An aspartate in one of the target's loops sits next to a strip of leucine and valine side chains, so a binder at this site meets charge and nonpolar surface side by side. The target was a DUF6894 domain-containing protein from an unclassified Rhizobium, possibly just one domain of it.

Target: MQTLFLHLRKGDVIVRDAEGQDFETILAAKDAAAGSLREISAEQLIANQRLLIDSIEIRDAQDRLLATVNTDETILPLLPWRLQKA

Starting minibinder, 91 residues: MYDRLKMSAKDIMLYIKKNYPGDKELIEAFEDFFDKIIRFISNGGNKEYLEKALRALDRIQRYAKEEYDDDEELFKLLRRLKIRLMAELAQ

Predicted structure:
């Protein structure tokens, strides 16, 4: 169990996660970030809007980058395969 | 439009009232948070209220970590809402 910080990136803007959240593993944090990005993306698709958030950066308490979860990479596997190759 | 944001917050409030009806501290903290969301919406998306709401949500997350650390669904709901609010700040 360790505290990891899920910071949001949109272009040059980073919205930092001040409190962080506890995860058993970095993989668990990546899965949670991907789930949240998919939920936000679904909301925007329903609203007929462009996707807003580029990625979530997962960092530790020393601000070291442990992983990056990109929004497009969380969505592409859910699309028809011919759209995935575009 | 903020309809889905308001609905998400309401869903968590209902979850808390259903699962922890006797925890007045948690319920009152979430109601205070929800008031900040309503003020954010009512004031044309004023980011000051959004930042206050995020701080209130962080306090709720801390409380839940101390009292209900085995409730994965509660943490998933709180995390989802926090990330949604952070996404709104990025706009």
């Amino acid at each position: 169990m360790q505290t990891l910080f899920l910071h949001l990136r949109k272009g040059d803007v980073i919205v930092r996660d001040a409190e962080g959240q506890d995860f058993e593993t970095i993989l668990a944090a990546k899965d949670a970030a991907a789930g949240s990005l998919r939920e936000i993306s679904a909301e925007q698709l329903i609203a007929n809007q462009r996707l807003l958030i580029d990625s979530i950066e997962i960092r530790d308490a020393q601000d070291r980058l442990l992983a990056t979860v990109n929004t497009d990479e969380t969505i592409l596997p859910l699309l028809p395969w011919r759209l995935q190759k575009a | 439009m903020y309809d889905r944001l308001k609905m998400s917050a309401k869903d968590i409030m209902l979850y808390i009232k259903k699962n922890y009806p006797g925890d007045k501290e948690l319920i009152e903290a979430f109601e205070d948070f929800f008031d900040k969301i309503i003020r954010f919406i009512s004031n044309g998306g004023n980011k000051e209220y959004l930042e206050k709401a995020l701080r209130a949500l962080d306090r709720i997350q801390r409380y839940a970590k101390e009292e209900y650390d085995d409730d994965e669904e509660l943490f998933k709901l709180l995390r989802r809402l926090k990330i949604r609010l952070m996404a709104e700040l990025a706009q």

All structures and binding outcomes here are computational estimates, and none has been measured.

The binder laid helix 4 across the target's strands and an adjacent helix, while helix 3 faced the acidic loop carrying target D17 and E19. Each mutant was compared with the parent, the best design up to that point. Residues belong to the binder unless labelled as the target's.

The first mutant was D58→Y + R62→K, on helix 3. D58 lay against target E19 and near the like charge of target D17, while R62 formed a salt bridge with target E19. The pair was predicted to diminish binding. Y58 hydrogen-bonded to target D17 and the target A18 backbone, but K62 made no lasting contact, a loss that may have outweighed the gains.

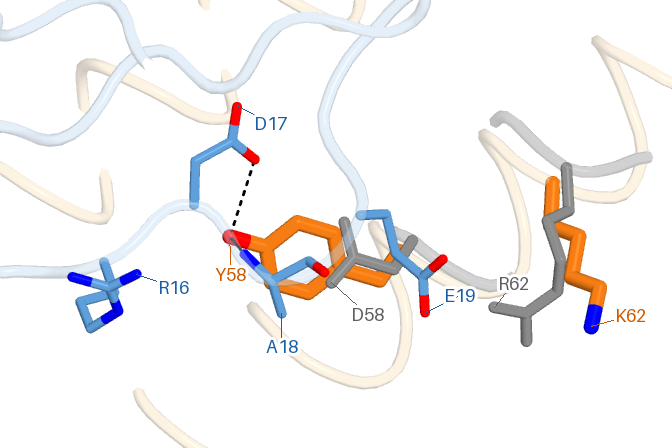
D58→Y + R62→K beside target D17, A18 and E19, with old side chains gray, new ones orange and target residues blue. In every panel, a dashed line is a polar contact in that particular model; the discussion ignores those that don't recur across predictions.

R62→Q + R84→V replaced arginines paired with target E19 and E43, respectively. Predicted binding was weaker. Q62 had no stable partner, and V84, on helix 4, rested on target I40, probably too little return for the lost salt bridges.

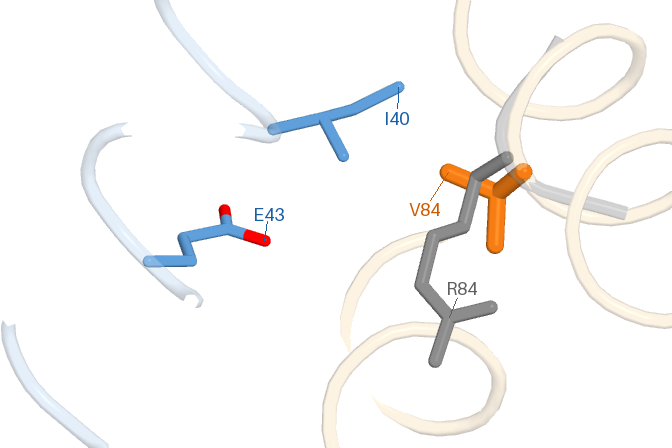
R84→V with target I40 and E43.

In R80→A + Q91→F, the helix 4 arginine had paired with target E39 and the terminal glutamine had touched target L52. The combination was predicted to be tolerated, without displacing the parent. A80 hardly reached the target, while F91 covered target Q44, L52 and I53, so a loss and a gain may have cancelled.

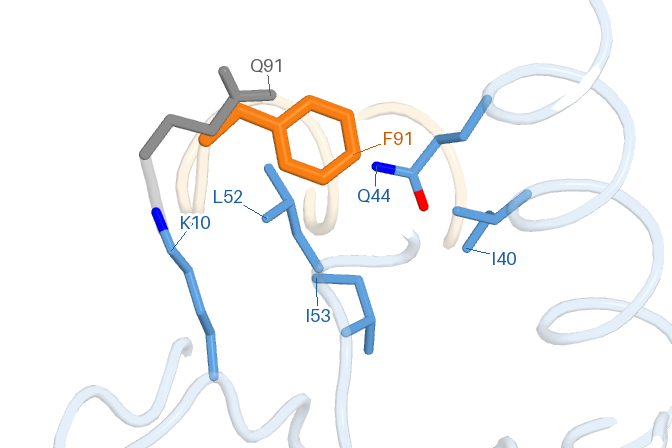
Q91→F with target Q44, L52 and I53.

A90→M + Q91→H changed the C-terminal end, where A90 met target K10 and Q91 met target L52. This was predicted to boost binding and became the parent. H91 kept the old contact, and M90 stretched across target L8, R9, K10, V15 and L52. The flexible methionine plausibly filled nonpolar space beyond alanine's reach, although neither substitution was tested alone.

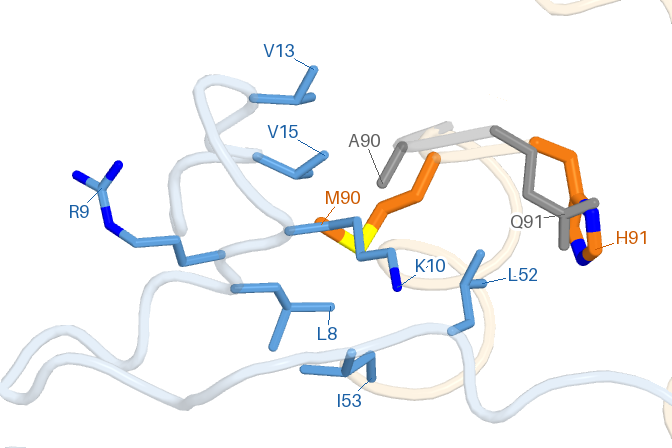
A90→M + Q91→H with target L8, K10, V15 and L52.

Next came K82→H + M86→L on helix 4. K82 had a salt bridge to target D17 and a hydrogen bond to the target G20 backbone, and M86 lay on target L8, V15 and D17. The calculation favored this mutant, and both substitutions were carried forward. H82 hydrogen-bonded to target D17 and leaned on target Q21, while L86 stayed on target L8 and D17. The shorter side chains may have let the helix settle, since I83 gained target L6 and R79 bonded to the target D22 backbone.

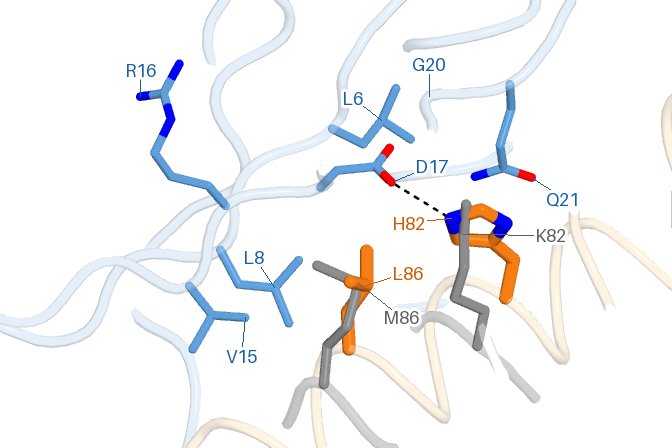
K82→H + M86→L with target L8, V15, D17 and Q21.

A87→D + M90→E altered an alanine that grazed target L8, I40, L52 and I53, along with the methionine on the adjoining patch. Predicted binding was far weaker, and no reliable bound arrangement emerged. Burying carboxylates against nonpolar side chains was the likely problem.

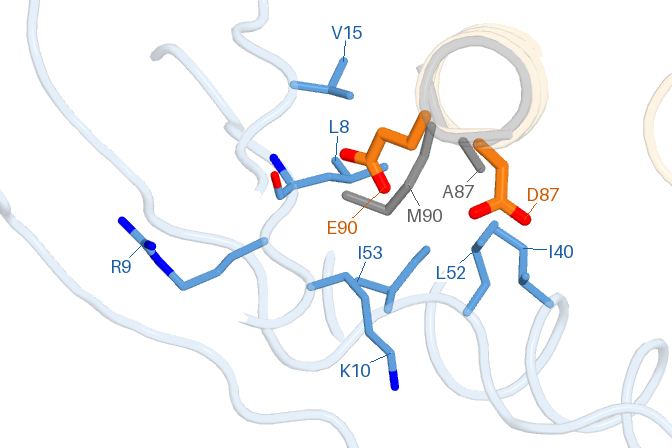
A87→D + M90→E overlaid on the parent's pose, with target L8, I40, L52 and I53.

R55→W + M90→R changed that methionine again, plus a helix 3 residue that only brushed target E19. It was predicted to impair binding severely. The binder could not be placed with confidence, which fits position 90 disliking either charge, though W55 may have contributed.

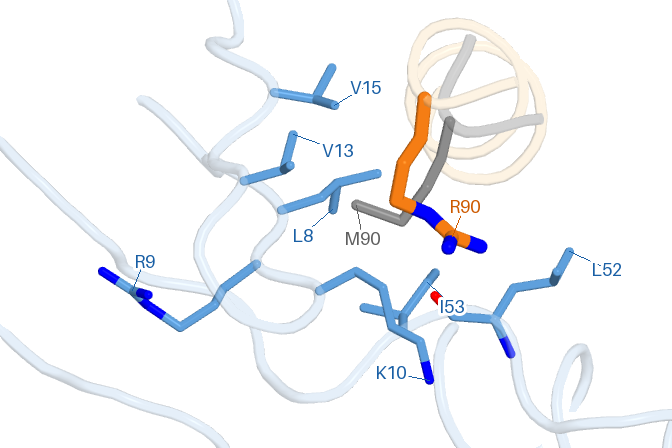
M90→R with target L8, K10, V15 and L52.

R55→Y + R80→Q involved the same marginal helix 3 position and the arginine paired with target E39. The calculation strongly disfavored it. Y55 remained marginal and Q80 lost the salt bridge. That loss may have mattered more here than with A80, which came in an earlier parent and alongside F91.

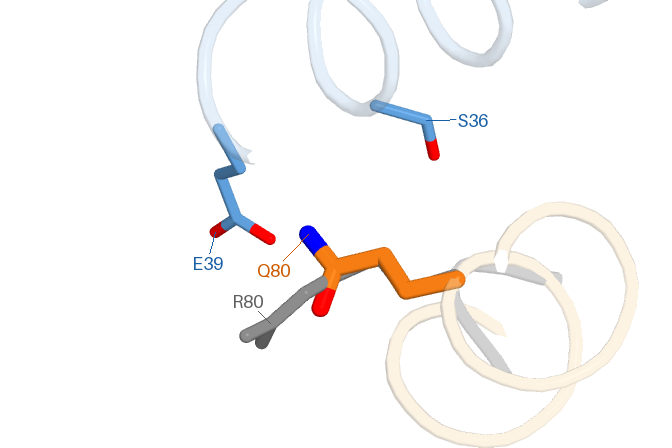
R80→Q with target S36 and E39.

In R62→Y + L86→P, R62 no longer had a steady partner, whereas L86 sat on target L8 and D17. This was predicted to be very damaging, with no dependable complex modelled. Proline lacks a backbone amide hydrogen and probably disrupted helix 4.

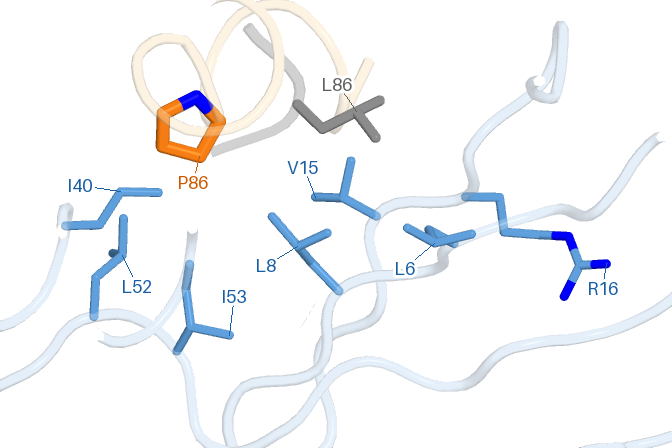
L86→P overlaid on the parent's pose, with target L6, L8 and V15.

L54→V + R80→K exchanged a helix 3 leucine that skimmed target E19 and, again, the partner of target E39. Predicted binding was much weaker. K80 kept the salt bridge, but Q61, R79 and H82 lost hydrogen bonds to the target. Valine may have unsettled the binder's own packing, or lysine may be a poor stand-in for arginine here.

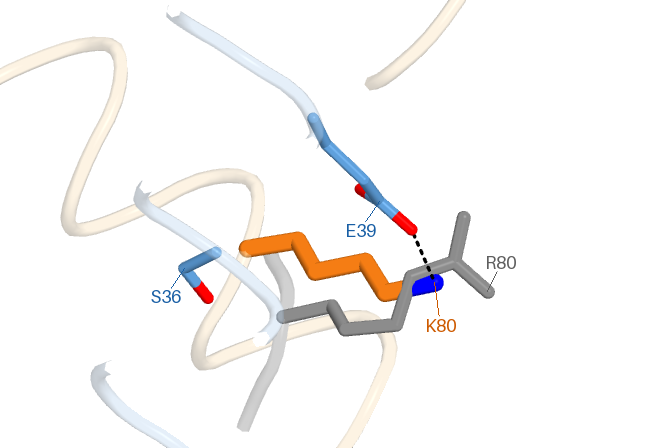
R80→K with target S36 and E39.

I83→M + L86→M replaced the isoleucine on target L6 and S36 and the leucine on target L8 and D17. The pair was predicted to impair binding. M83 added target L8 and M86 added target V15, but R79 lost its contacts with target D22 and F23. Compact branched side chains perhaps seated the helix better.

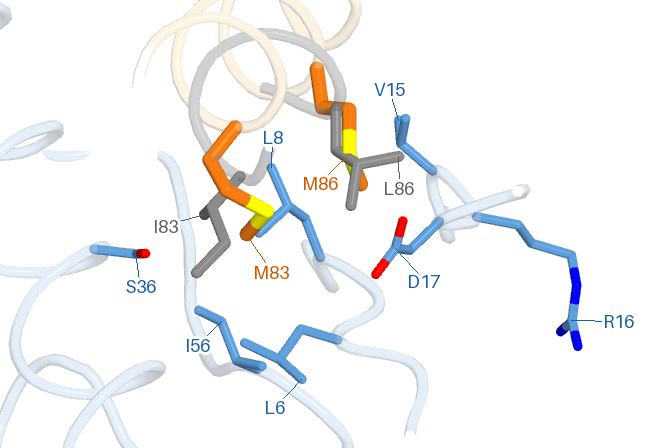
I83→M + L86→M with target L6, L8, V15 and S36.

The leucines in L54→R + L78→H had only glancing contact with target E19 and Q21, respectively. This mutant was heavily disfavored. H78, on helix 4, hydrogen-bonded to target Q21, but Q61 lost its own bond there and H82 lost its bond to target D17. The leucines may have been supporting the binder's fold.

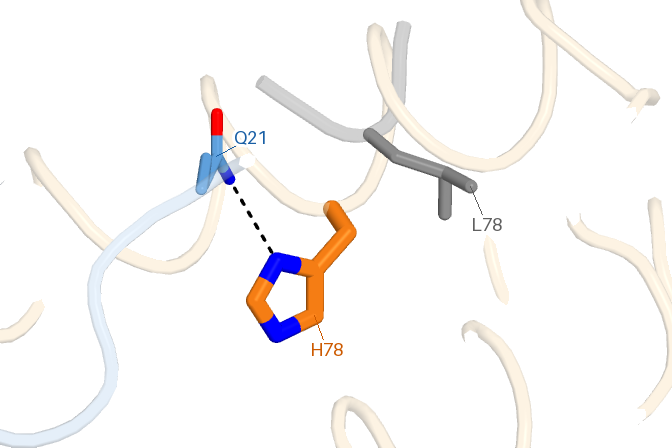
L78→H with target Q21.

D58→G + L86→F changed residues resting on target E19 and on target L8 and D17. It was predicted to diminish binding sharply. F86 also reached target V15 and R16, but H82 lost its hydrogen bond and M90 lost some packing. The ring may have crowded the interface, and glycine may have loosened helix 3.

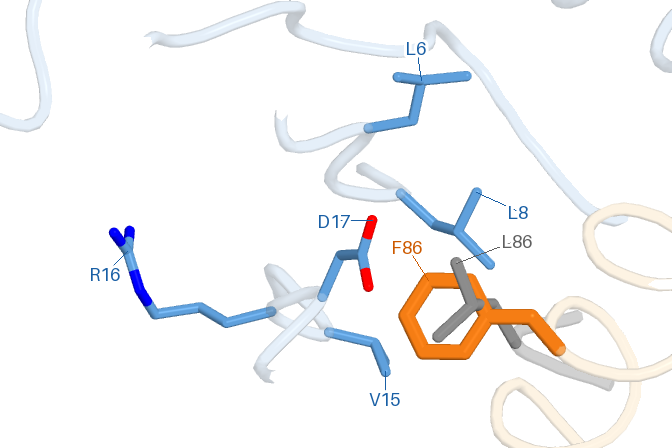
L86→F with target L8, V15, R16 and D17.

R79→N + A87→K replaced the arginine on target F23 and the target D22 backbone, plus the alanine facing the nonpolar patch. Predicted binding was far weaker, with no convincing placement of the binder. Asparagine was possibly too short, and lysine, like aspartate before it, put a charge at position 87.

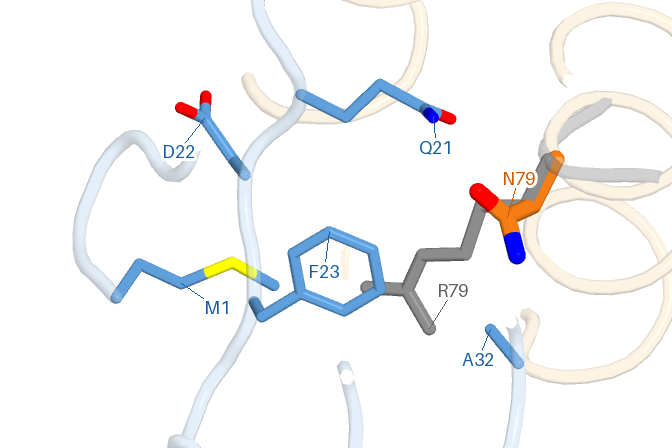
R79→N overlaid on the parent's pose, with target Q21, D22 and F23.

In L54→A + H82→R, the leucine lay just within reach of target E19 and the histidine engaged target D17 and Q21. The result was predicted to be highly damaging. R82 formed a salt bridge with target D17, but Q61, R79 and I83 lost contacts. A longer residue 82 may have displaced the helix, though every mutant altering L54 also fared badly.

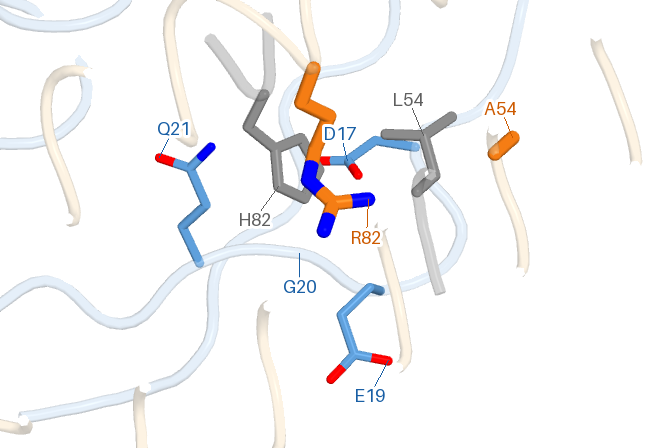
L54→A + H82→R with target D17, E19 and Q21.

E51→R + L89→I combined a helix 3 glutamate lacking any stable target contact with a helix 4 leucine on target V15. It was predicted to improve binding and became the parent. R51 hydrogen-bonded to the target R16 backbone, and I89 stayed on target V15. Reversing a negative charge near the acidic loop plausibly helped, but the two effects were not separated.

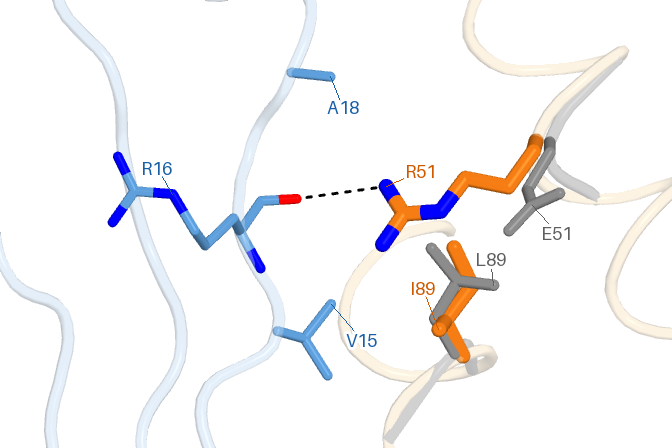
E51→R + L89→I with target V15, R16 and A18.

For I27→V + R55→K, I27 on helix 2 had no regular target contact and R55 grazed target E19. Predicted binding was essentially unchanged, so the parent stayed. The new residues were just as peripheral, which probably explains it.

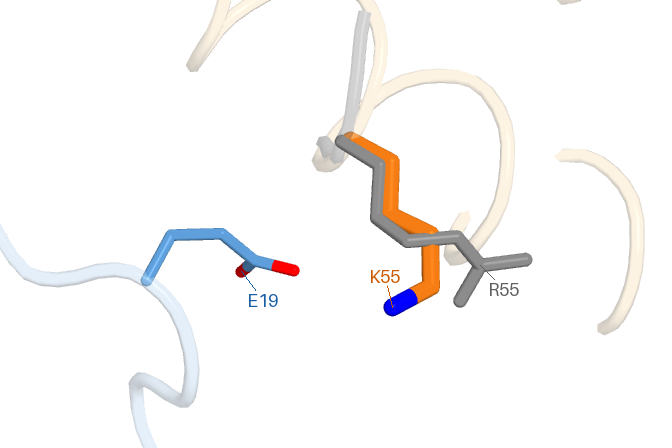
R55→K with target E19.

K10→E + K52→Y replaced binder lysines on helices 1 and 3, neither with a steady target partner. The mutant was predicted to be tolerated but was not kept. Neither replacement engaged the target, suggesting both lay outside the interface.

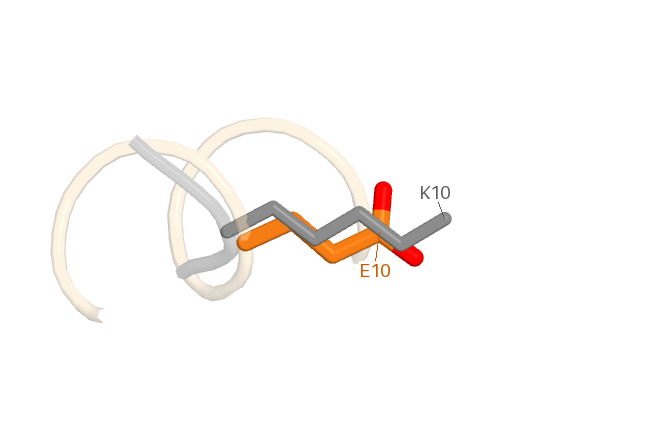
Binder K10→E, with no target residue close enough to draw.

D58→E + R62→V changed the aspartate lying on target E19 and an arginine that scarcely reached it. The calculation strongly disfavored the pair. E58 brought its charge close to target E19, and R51, Q61 and R79 lost their earlier hydrogen bonds, perhaps because repulsion shifted the binder.

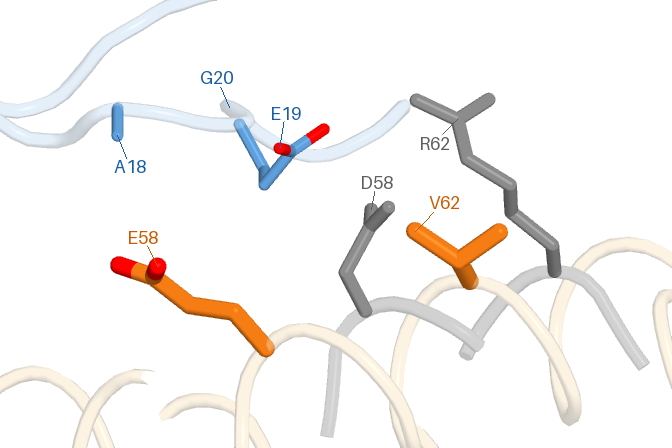
D58→E + R62→V with target A18, E19 and G20.

The best design therefore carried E51→R + K82→H + M86→L + L89→I + A90→M + Q91→H. Its interface was modelled confidently, and predicted binding was far stronger than at the start.

Final design: MYDRLKMSAKDIMLYIKKNYPGDKELIEAFEDFFDKIIRFISNGGNKEYLRKALRALDRIQRYAKEEYDDDEELFKLLRRLHIRLLAEIMH

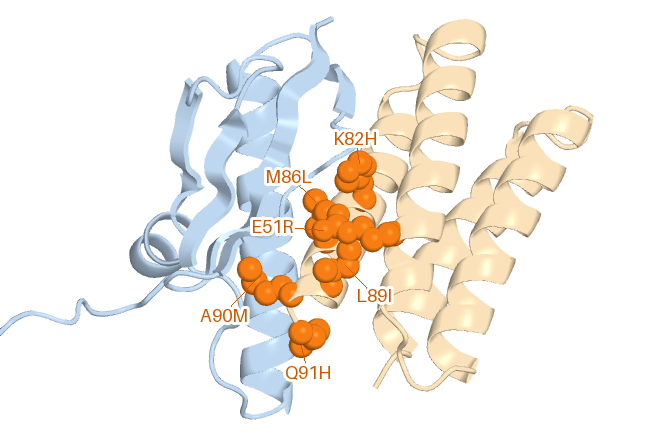
The final complex, with the target pale blue, the binder pale orange and changed side chains as orange spheres.

For this target, the predictions favored a nonpolar stripe on helix 4: compact I83, L86 and I89 over target L6, L8 and V15, a small A87, and a long M90 reaching target L52 and I53. Around it they favored hydrogen bonds from R51, Q61, R79 and H82 to the target's R16 to D22 stretch, and salt bridges from K65, R80 and R84 to target D22, E39 and E43.

They disfavored mutants with charge at 87 or 90, proline or an aromatic ring at 86, or replacements of L54 or D58. Since substitutions came in pairs, these preferences are inferences. Extra contacts at one position often failed to improve predicted binding when the surrounding hydrogen bonds were lost.